Nanobody Recognition of DNA Polymerase III Subunit Gamma/Tau

The target is DNA polymerase III subunit gamma/tau from Actinomycetes, or possibly one domain of it. The site spans helices, a strand and loops, and mixes exposed hydrophobic side chains with charged ones.

Target sequence: MDNLEAPTPQTSGSDLTLDAIKAEWNQLLDQLESRSRTLWLIFFDARLASFDGEVLKLDFRDADKFSTSHDFAFVRDQSKLAILEEIALSIYKVPIKIEVLEFNK

Starting nanobody sequence: QVQLVESGGGLVQPGGSLRLSCVASGFTFSSYTMNWFRQAPGKEREFVAGVSSTGSSTYYADSVKGRFTVSRDDAKNTVYLQMNSLKPEDTGVYYCKRPYNGDVPPLWGQGTQVTVSS

Predicted complex (target, then binder):
Amino acid sequence: MDNLEAPTPQTSGSDLTLDAIKAEWNQLLDQLESRSRTLWLIFFDARLASFDGEVLKLDFRDADKFSTSHDFAFVRDQSKLAILEEIALSIYKVPIKIEVLEFNK
Amino acid sequence: QVQLVESGGGLVQPGGSLRLSCVASGFTFSSYTMNWFRQAPGKEREFVAGVSSTGSSTYYADSVKGRFTVSRDDAKNTVYLQMNSLKPEDTGVYYCKRPYNGDVPPLWGQGTQVTVSS
């Protein structure tokens, strides 16, 4: 019997918690900055709204309510979120998905 | 205990300069991006400048670019705003802000008044 995923993949998520993500978030932002000042500017002022074990949701409502910050809402696309996910994997050692909370008002 | 205190505001003529300071206490200052905002009477607060936790990235509102310089001194837990070539439209209360970090809400200082008038 050669099924030897001994740590059986019985979870579809990770043991990572929102508190653990928060604890290292500044390190994530520092790595983002070293890679691209523009990406850091786009993402630095996020509230970490929720994490369900797979998906981290970012809330930019505080950032976007001030006049200068409104320009960034449309540039937070999937390709830039993928870069955040890449950095997050290097820090947290488990893959997470990162999404932006959207508010249609 | 956790607080931001701005200083260095005052009355200055157009074309003049001021340097604002914001002293942080009660948290690990070197871990945070720090921002400057301003508010004119009857208007909402607007972003002015920011500096990353490492100090290597700065960014500015278009209206102040080339005239204002943000910096930080982590040994003194202080963020600065050097304001040159001041204009009447720069008049307002200037606030420093510590942005969100996870569940840690934004922190605002009490503000310092800057008045640019002949």
């Amino acid at each position: 019997m050669d099924n030897l995923e001994a740590p059986t993949p019985q979870t579809s998520g990770s043991d990572l918690t929102l508190d653990a993500i928060k604890a290292e978030w500044n390190q994530l932002l520092d790595q983002l900055e070293s890679r691209s000042r523009t990406l850091w500017l786009i993402f630095f002022d996020a509230r970490l709204a929720s994490f369900d074990g797979e998906v981290l949701k970012l809330d930019f409502r505080d950032a976007d309510k001030f006049s200068t910050s409104h320009d960034f809402a449309f540039v937070r696309d999937q390709s830039k979120l993928a870069i955040l996910e890449e950095i997050a994997l290097s820090i947290y050692k488990v893959p997470i998905k990162i999404e932006v909370l959207e508010f249609n008002k | 205990q956790v607080q931001l205190v701005e200083s260095g505001g005052g009355l200055v003529q157009p074309g003049g300069s001021l340097r604002l300071s914001c002293v942080a206490s009660g948290f690990t200052f070197s871990s945070y991006t720090m921002n400057w905002f301003r508010q004119a009477p009857g208007k909402e607060r607007e972003f002015v400048a920011g500096v990353s936790s490492t100090g290597s990235s700065t960014y500015y509102a278009d209206s102040v670019k080339g005239r204002f310089t943000v910096s930080r001194d982590d040994a003194k837990n202080t963020v600065y705003l050097q304001m040159n070539s001041l204009k009447p439209e720069d008049t307002g209360v200037y606030y420093c802000k510590r942005p969100y970090n996870g569940d840690v809400p934004p922190l605002w200082g009490q503000g310092t008044q800057v008045t640019v008038s002949s």

Numbering is sequential along each chain and follows no antibody scheme. All structures and effects on binding are computed estimates, not measurements.

At the start, the binder's CDR2 hydrogen-bonds to target D30, E33 and R37, while CDR1 and CDR2 cover W40, L41 and F44. CDR3 forms salt bridges with target K22, D45 and D62, and the framework rests against target F66 and T68. Every mutation below is in the binder.

1. Y59->Q, in CDR2, is predicted to destabilize the complex. The tyrosine lies against target L41 and F44, whereas the candidate has no reliable pose. A polar amide is probably a poor partner for this hydrophobic surface.

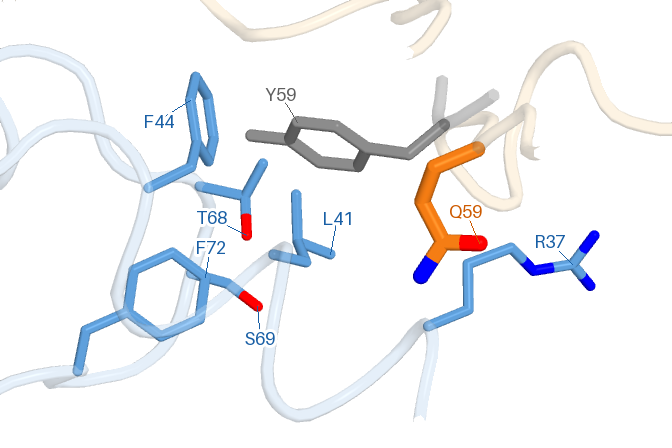
Y59->Q near target L41 and F44, with the old side chain gray, the new one orange and target residues blue. Here and below, any dashes link polar atoms that lie close in one sampled model; the text goes by what most predictions agree on, which may be fewer bonds.

2. With Y100->F and G102->D in CDR3, predicted affinity is much lower. Y100 contacts target A46, R47 and D62, and G102 grazes K22, R47 and L48. The candidate cannot be placed with confidence, and the lost hydroxyl cannot be separated from the added acid as the cause.

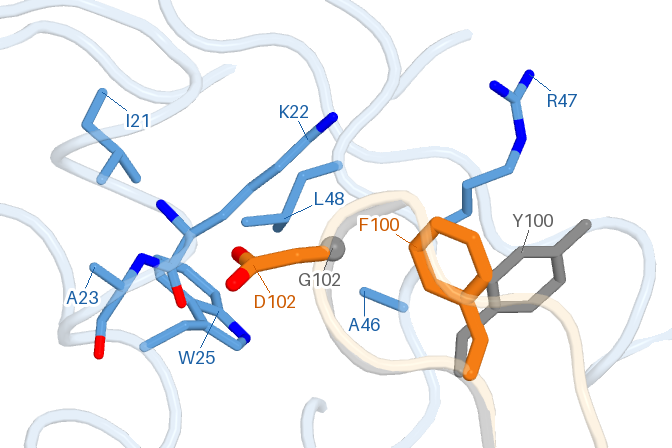
Y100->F and G102->D, overlaid on the earlier pose, near target K22, A46, R47 and L48.

3. With Y100->L alone, binding is expected to decrease sharply relative to the best design so far. No dependable pose emerges. Leucine, like phenylalanine, offers nothing polar to target R47 and D62, which may explain the loss.

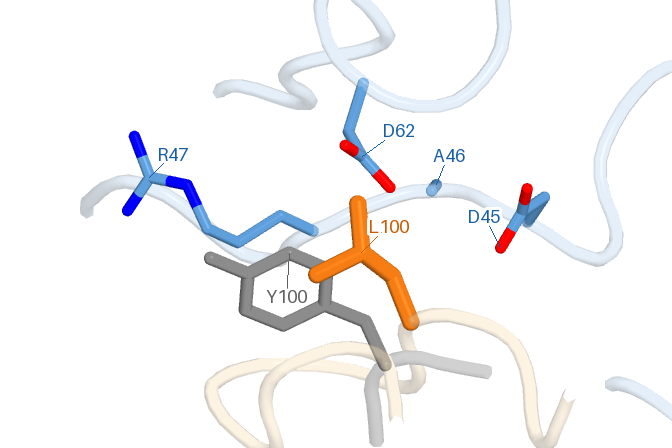
Y100->L beside target D45, A46, R47 and D62.

4. The predicted effect of S31->A, in CDR1, is roughly neutral. Either side chain only brushes target N26, so the hydroxyl seems to contribute little. The starting design is retained.

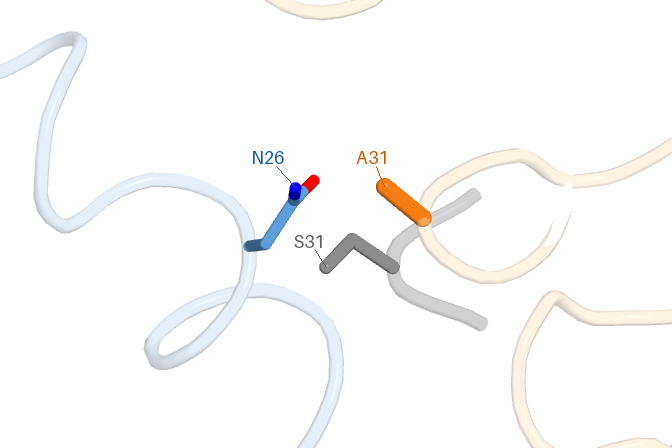
S31->A beside target N26.

5. N101->F, in CDR3, is estimated to diminish binding. The asparagine has only glancing contact with target W25 and N26, and the candidate's pose is uncertain. A bulky ring may not fit here.

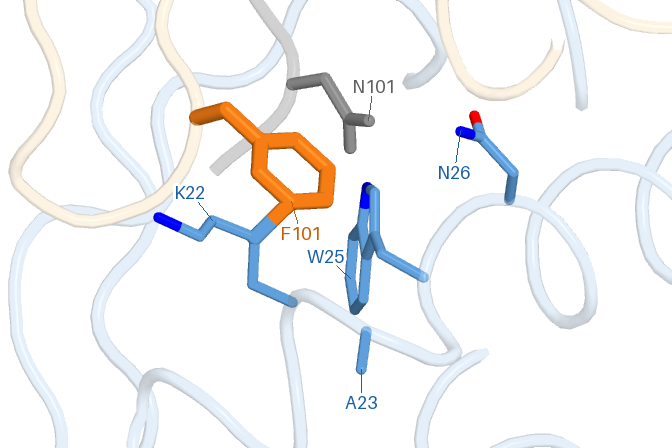
N101->F near target W25 and N26.

6. S57->T in CDR2 and P99->M in CDR3 together are predicted to stabilize the complex greatly. T57 keeps a hydrogen bond to target E33 and contact with W40, though the serine's backbone bond to E33 and contact with R37 disappear. M99 retains target F44 and also reaches D45. Elsewhere, binder F47 leaves target T68, and binder K97 loses its salt bridge to D45. These contacts do not explain so large a gain, and neither mutation can be credited alone. Both are carried forward.

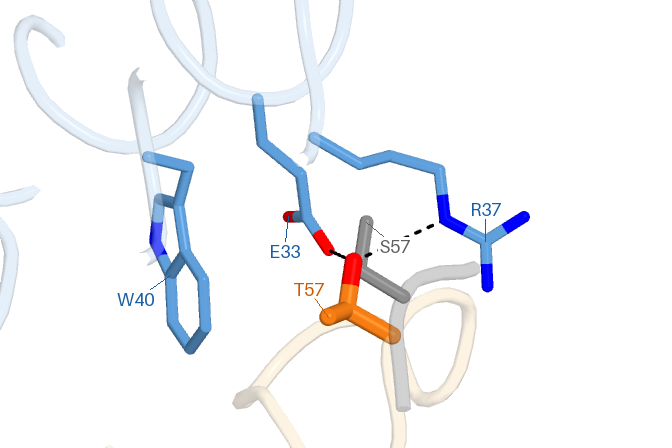
S57->T beside target E33, R37 and W40.

7. With S53->D in CDR2, predicted affinity is much lower. The serine now sits just within reach of target N26 and D30, and the candidate has no convincing pose. Repulsion between the new carboxylate and D30 is a likely cause.

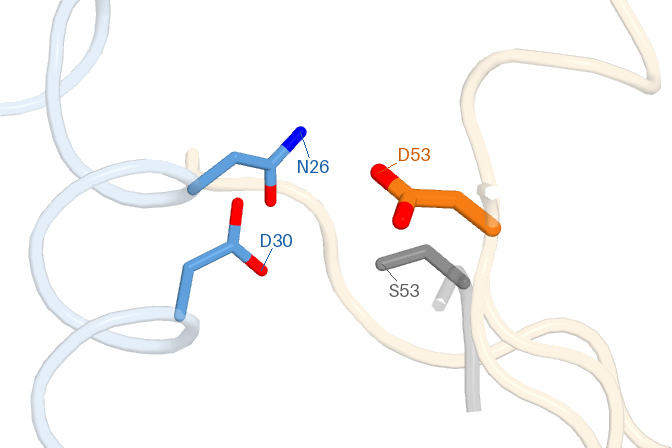
S53->D near target N26 and D30.

8. With Y59->P, binding is expected to fall steeply. The tyrosine at this stage spans target W40, L41, F44 and H70; with proline, the pose is unresolved. Besides removing that cover, proline may distort the binder's strand.

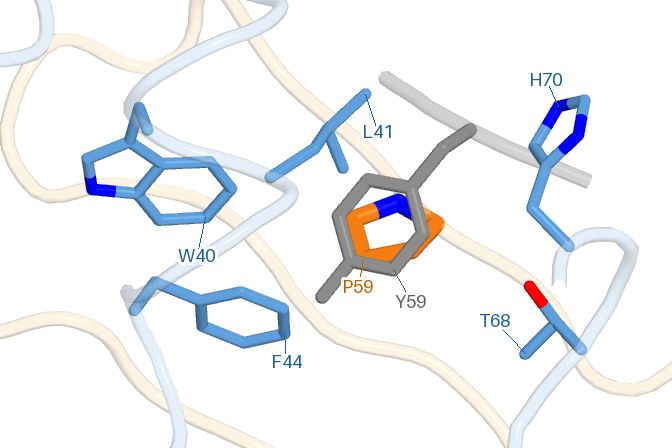
Y59->P near target W40, L41, F44 and H70.

9. The predicted effect of N101->S is a reduction in binding. The asparagine now rests on target N26, and serine replaces that packing with a hydrogen bond. An exposed bond competes with water and may not repay the lost contact. Asparagine thus outperforms both a larger and a smaller replacement.

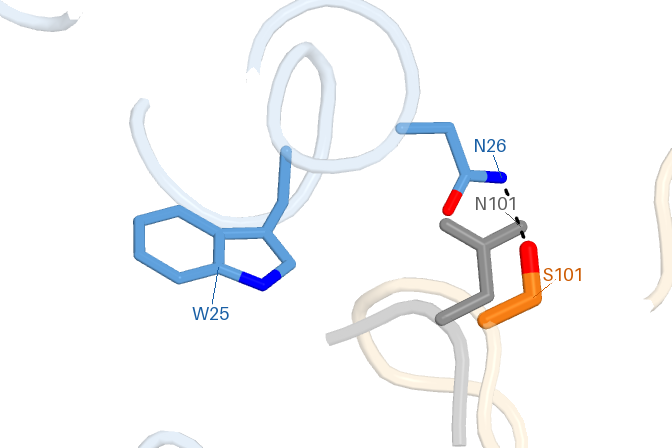
N101->S beside target W25 and N26.

10. M99->Y is estimated to diminish binding. Tyrosine keeps the contacts with target F44 and D45 and adds a hydrogen bond to the D64 backbone. Meanwhile, target F66 moves from binder F37 and W108 to binder F47 and Y59. The contacts give no clear reason for the loss, although the ring may be too bulky.

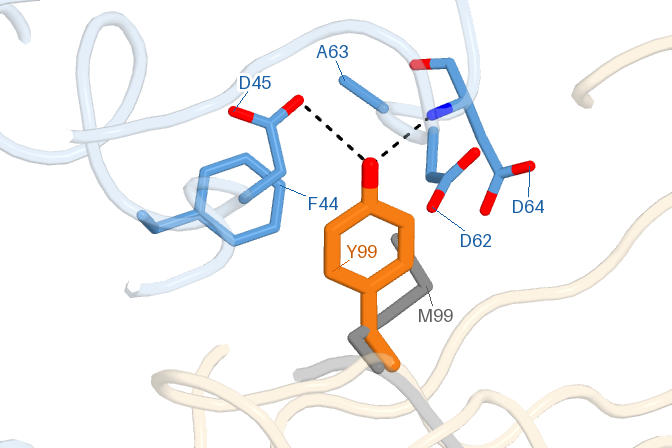
M99->Y near target F44, D45 and D64.

11. Y100->R is predicted to stabilize the complex. Where tyrosine lay against target D45, R47 and D62, arginine forms salt bridges with both aspartates and a hydrogen bond to the D45 backbone. A positive charge plausibly suits this acidic spot, which would also account for leucine's poor showing. The pose shifts: binder F37 meets target D64, and target F66 passes from binder F37 and W108 to F47 and Y59. This candidate becomes the best design so far.

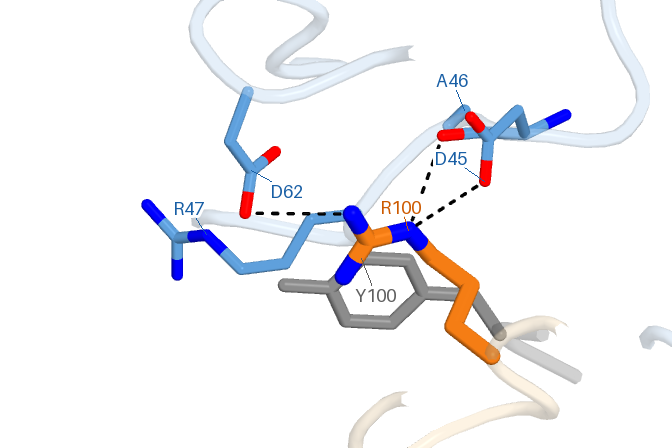
Y100->R beside target D45, R47 and D62.

12. With S53->R, predicted affinity is higher. Serine scarcely reaches target D30, but arginine forms a salt bridge with it and lies along N26. Binder S31 gains a backbone hydrogen bond to N26, and binder D103 no longer sits near the like charge of target D19, though binder D62 loses a hydrogen bond to target S69. The opposite results for aspartate and arginine point to charge complementarity with D30. R53 is carried forward.

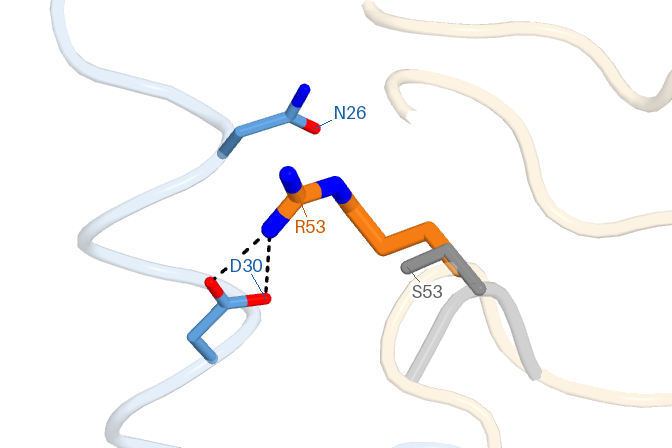
S53->R beside target N26 and D30.

13. With Y59->F and the CDR3 mutation D103->Y, binding is expected to stay about level with the best design so far. F59 preserves the packing on target W40, L41, F44 and F66. Y103 touches target K22 but gives up the salt bridge, while binder G102 gains a backbone-to-backbone hydrogen bond with target L48. These changes may offset each other, and neither mutation is kept.

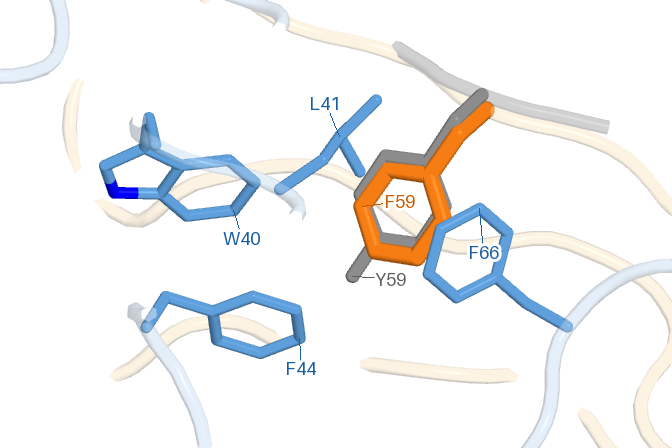
Y59->F among target W40, L41, F44 and F66.

14. The predicted effect of T57->H is a large reduction in binding. The threonine now hydrogen-bonds to target E33 and R37 and sits against W40. Histidine yields no trustworthy pose, probably because its ring cannot replace a small hydroxyl side chain in this close network.

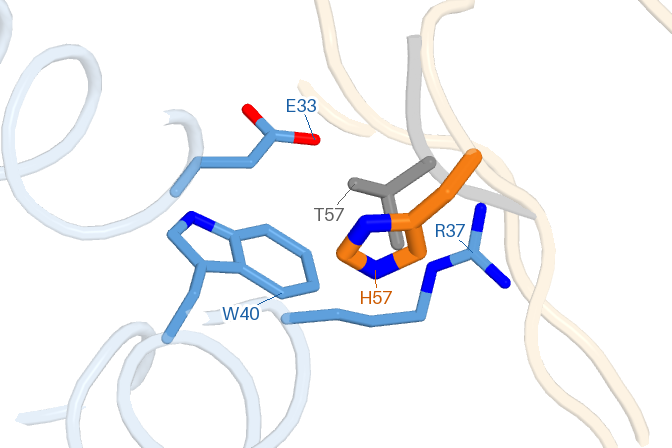
T57->H near target E33, R37 and W40.

15. Y59->V with G102->A is estimated to change binding little. Valine gives up the tyrosine's broad hydrophobic contact and only grazes target L41. Alanine packs against target L48, which glycine merely skirted. One may compensate for the other, or the ring at 59 may be dispensable at this stage. The pair is not adopted.

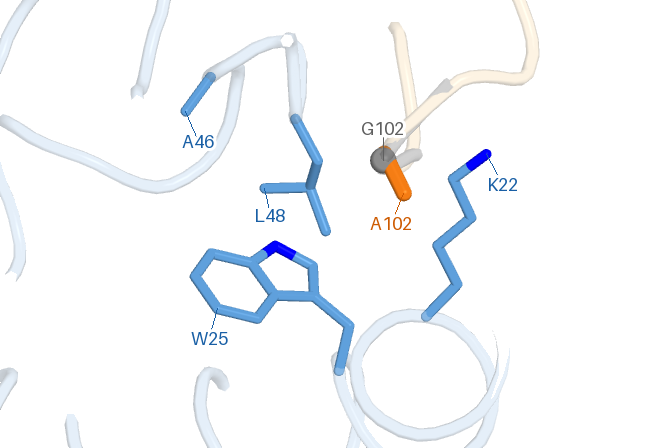
G102->A near target W25, A46 and L48.

16. The reversion M99->P is predicted to leave the complex about as stable. Methionine contacts target F44 and F66, and proline only F44. Methionine therefore seems unnecessary in this background. That hints that T57 drove the gain in candidate 6, but the pose has since shifted. M99 stays.

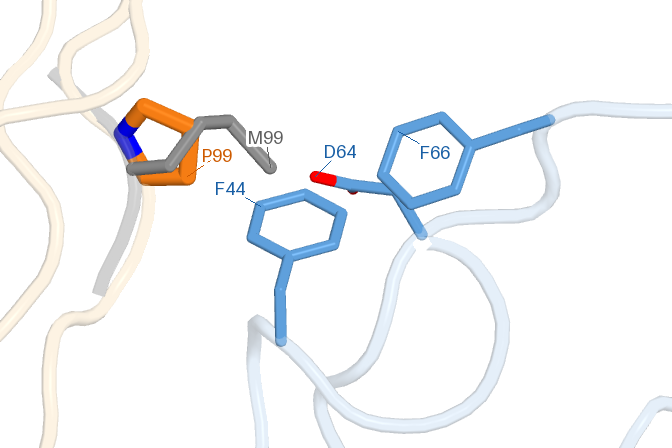
M99->P near target F44 and F66.

17. With Y59->F alone, predicted affinity is essentially unchanged. Both rings cover target W40, L41, F44 and F66, so the hydroxyl appears to add little. Y59 is retained.

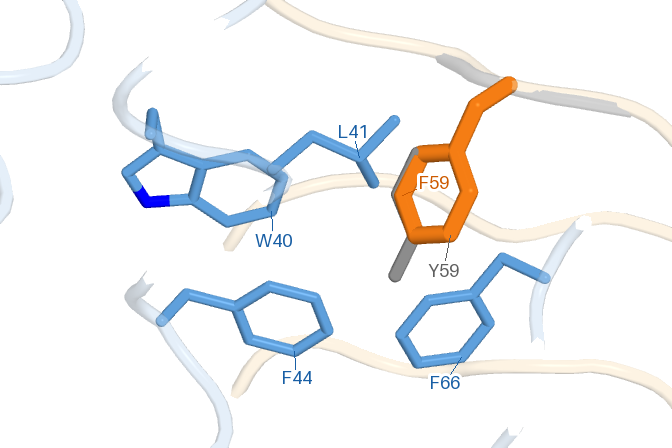
Y59->F with target W40, L41, F44 and F66.

The best design overall is candidate 12, carrying S53->R, S57->T, P99->M and Y100->R. It is predicted to bind far better than the starting nanobody, with a confidently modelled interface.

Final sequence: QVQLVESGGGLVQPGGSLRLSCVASGFTFSSYTMNWFRQAPGKEREFVAGVSRTGSTTYYADSVKGRFTVSRDDAKNTVYLQMNSLKPEDTGVYYCKRMRNGDVPPLWGQGTQVTVSS

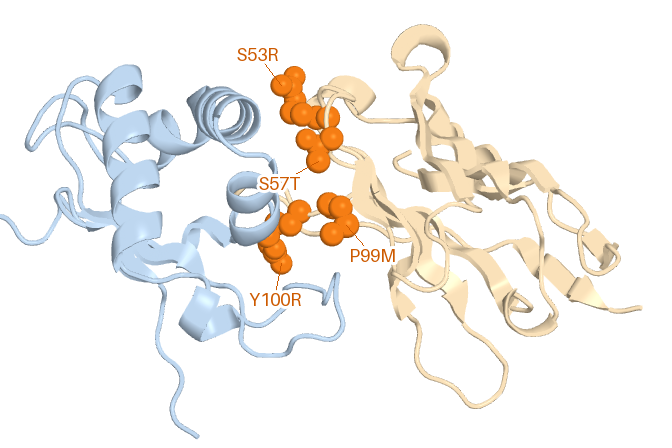
The final complex, with the target pale blue, the binder pale orange and the side chains that differ from the start as orange spheres.

The predictions favor a binder that covers the target's hydrophobic patch and answers the acids around it with positive charge. Arginine suits position 53, facing target D30, and position 100, near target D45 and D62. Small hydroxyl side chains at binder positions 52, 54, 56 and 57 hydrogen-bond to target E33, although only 57 was varied.

Target W40, L41, F44 and F66 are covered by binder T33, F47, Y59 and M99. Tyrosine or phenylalanine serves at 59, and methionine or proline at 99. Binder K97 and D103 pair with target D64 and K22, though the latter bridge may be replaceable, and asparagine remains the preferred residue at 101.

The predictions disfavor an acid at 53, histidine at 57, glutamine or proline at 59, tyrosine at 99, a purely hydrophobic side chain such as leucine at 100, and phenylalanine or serine at 101.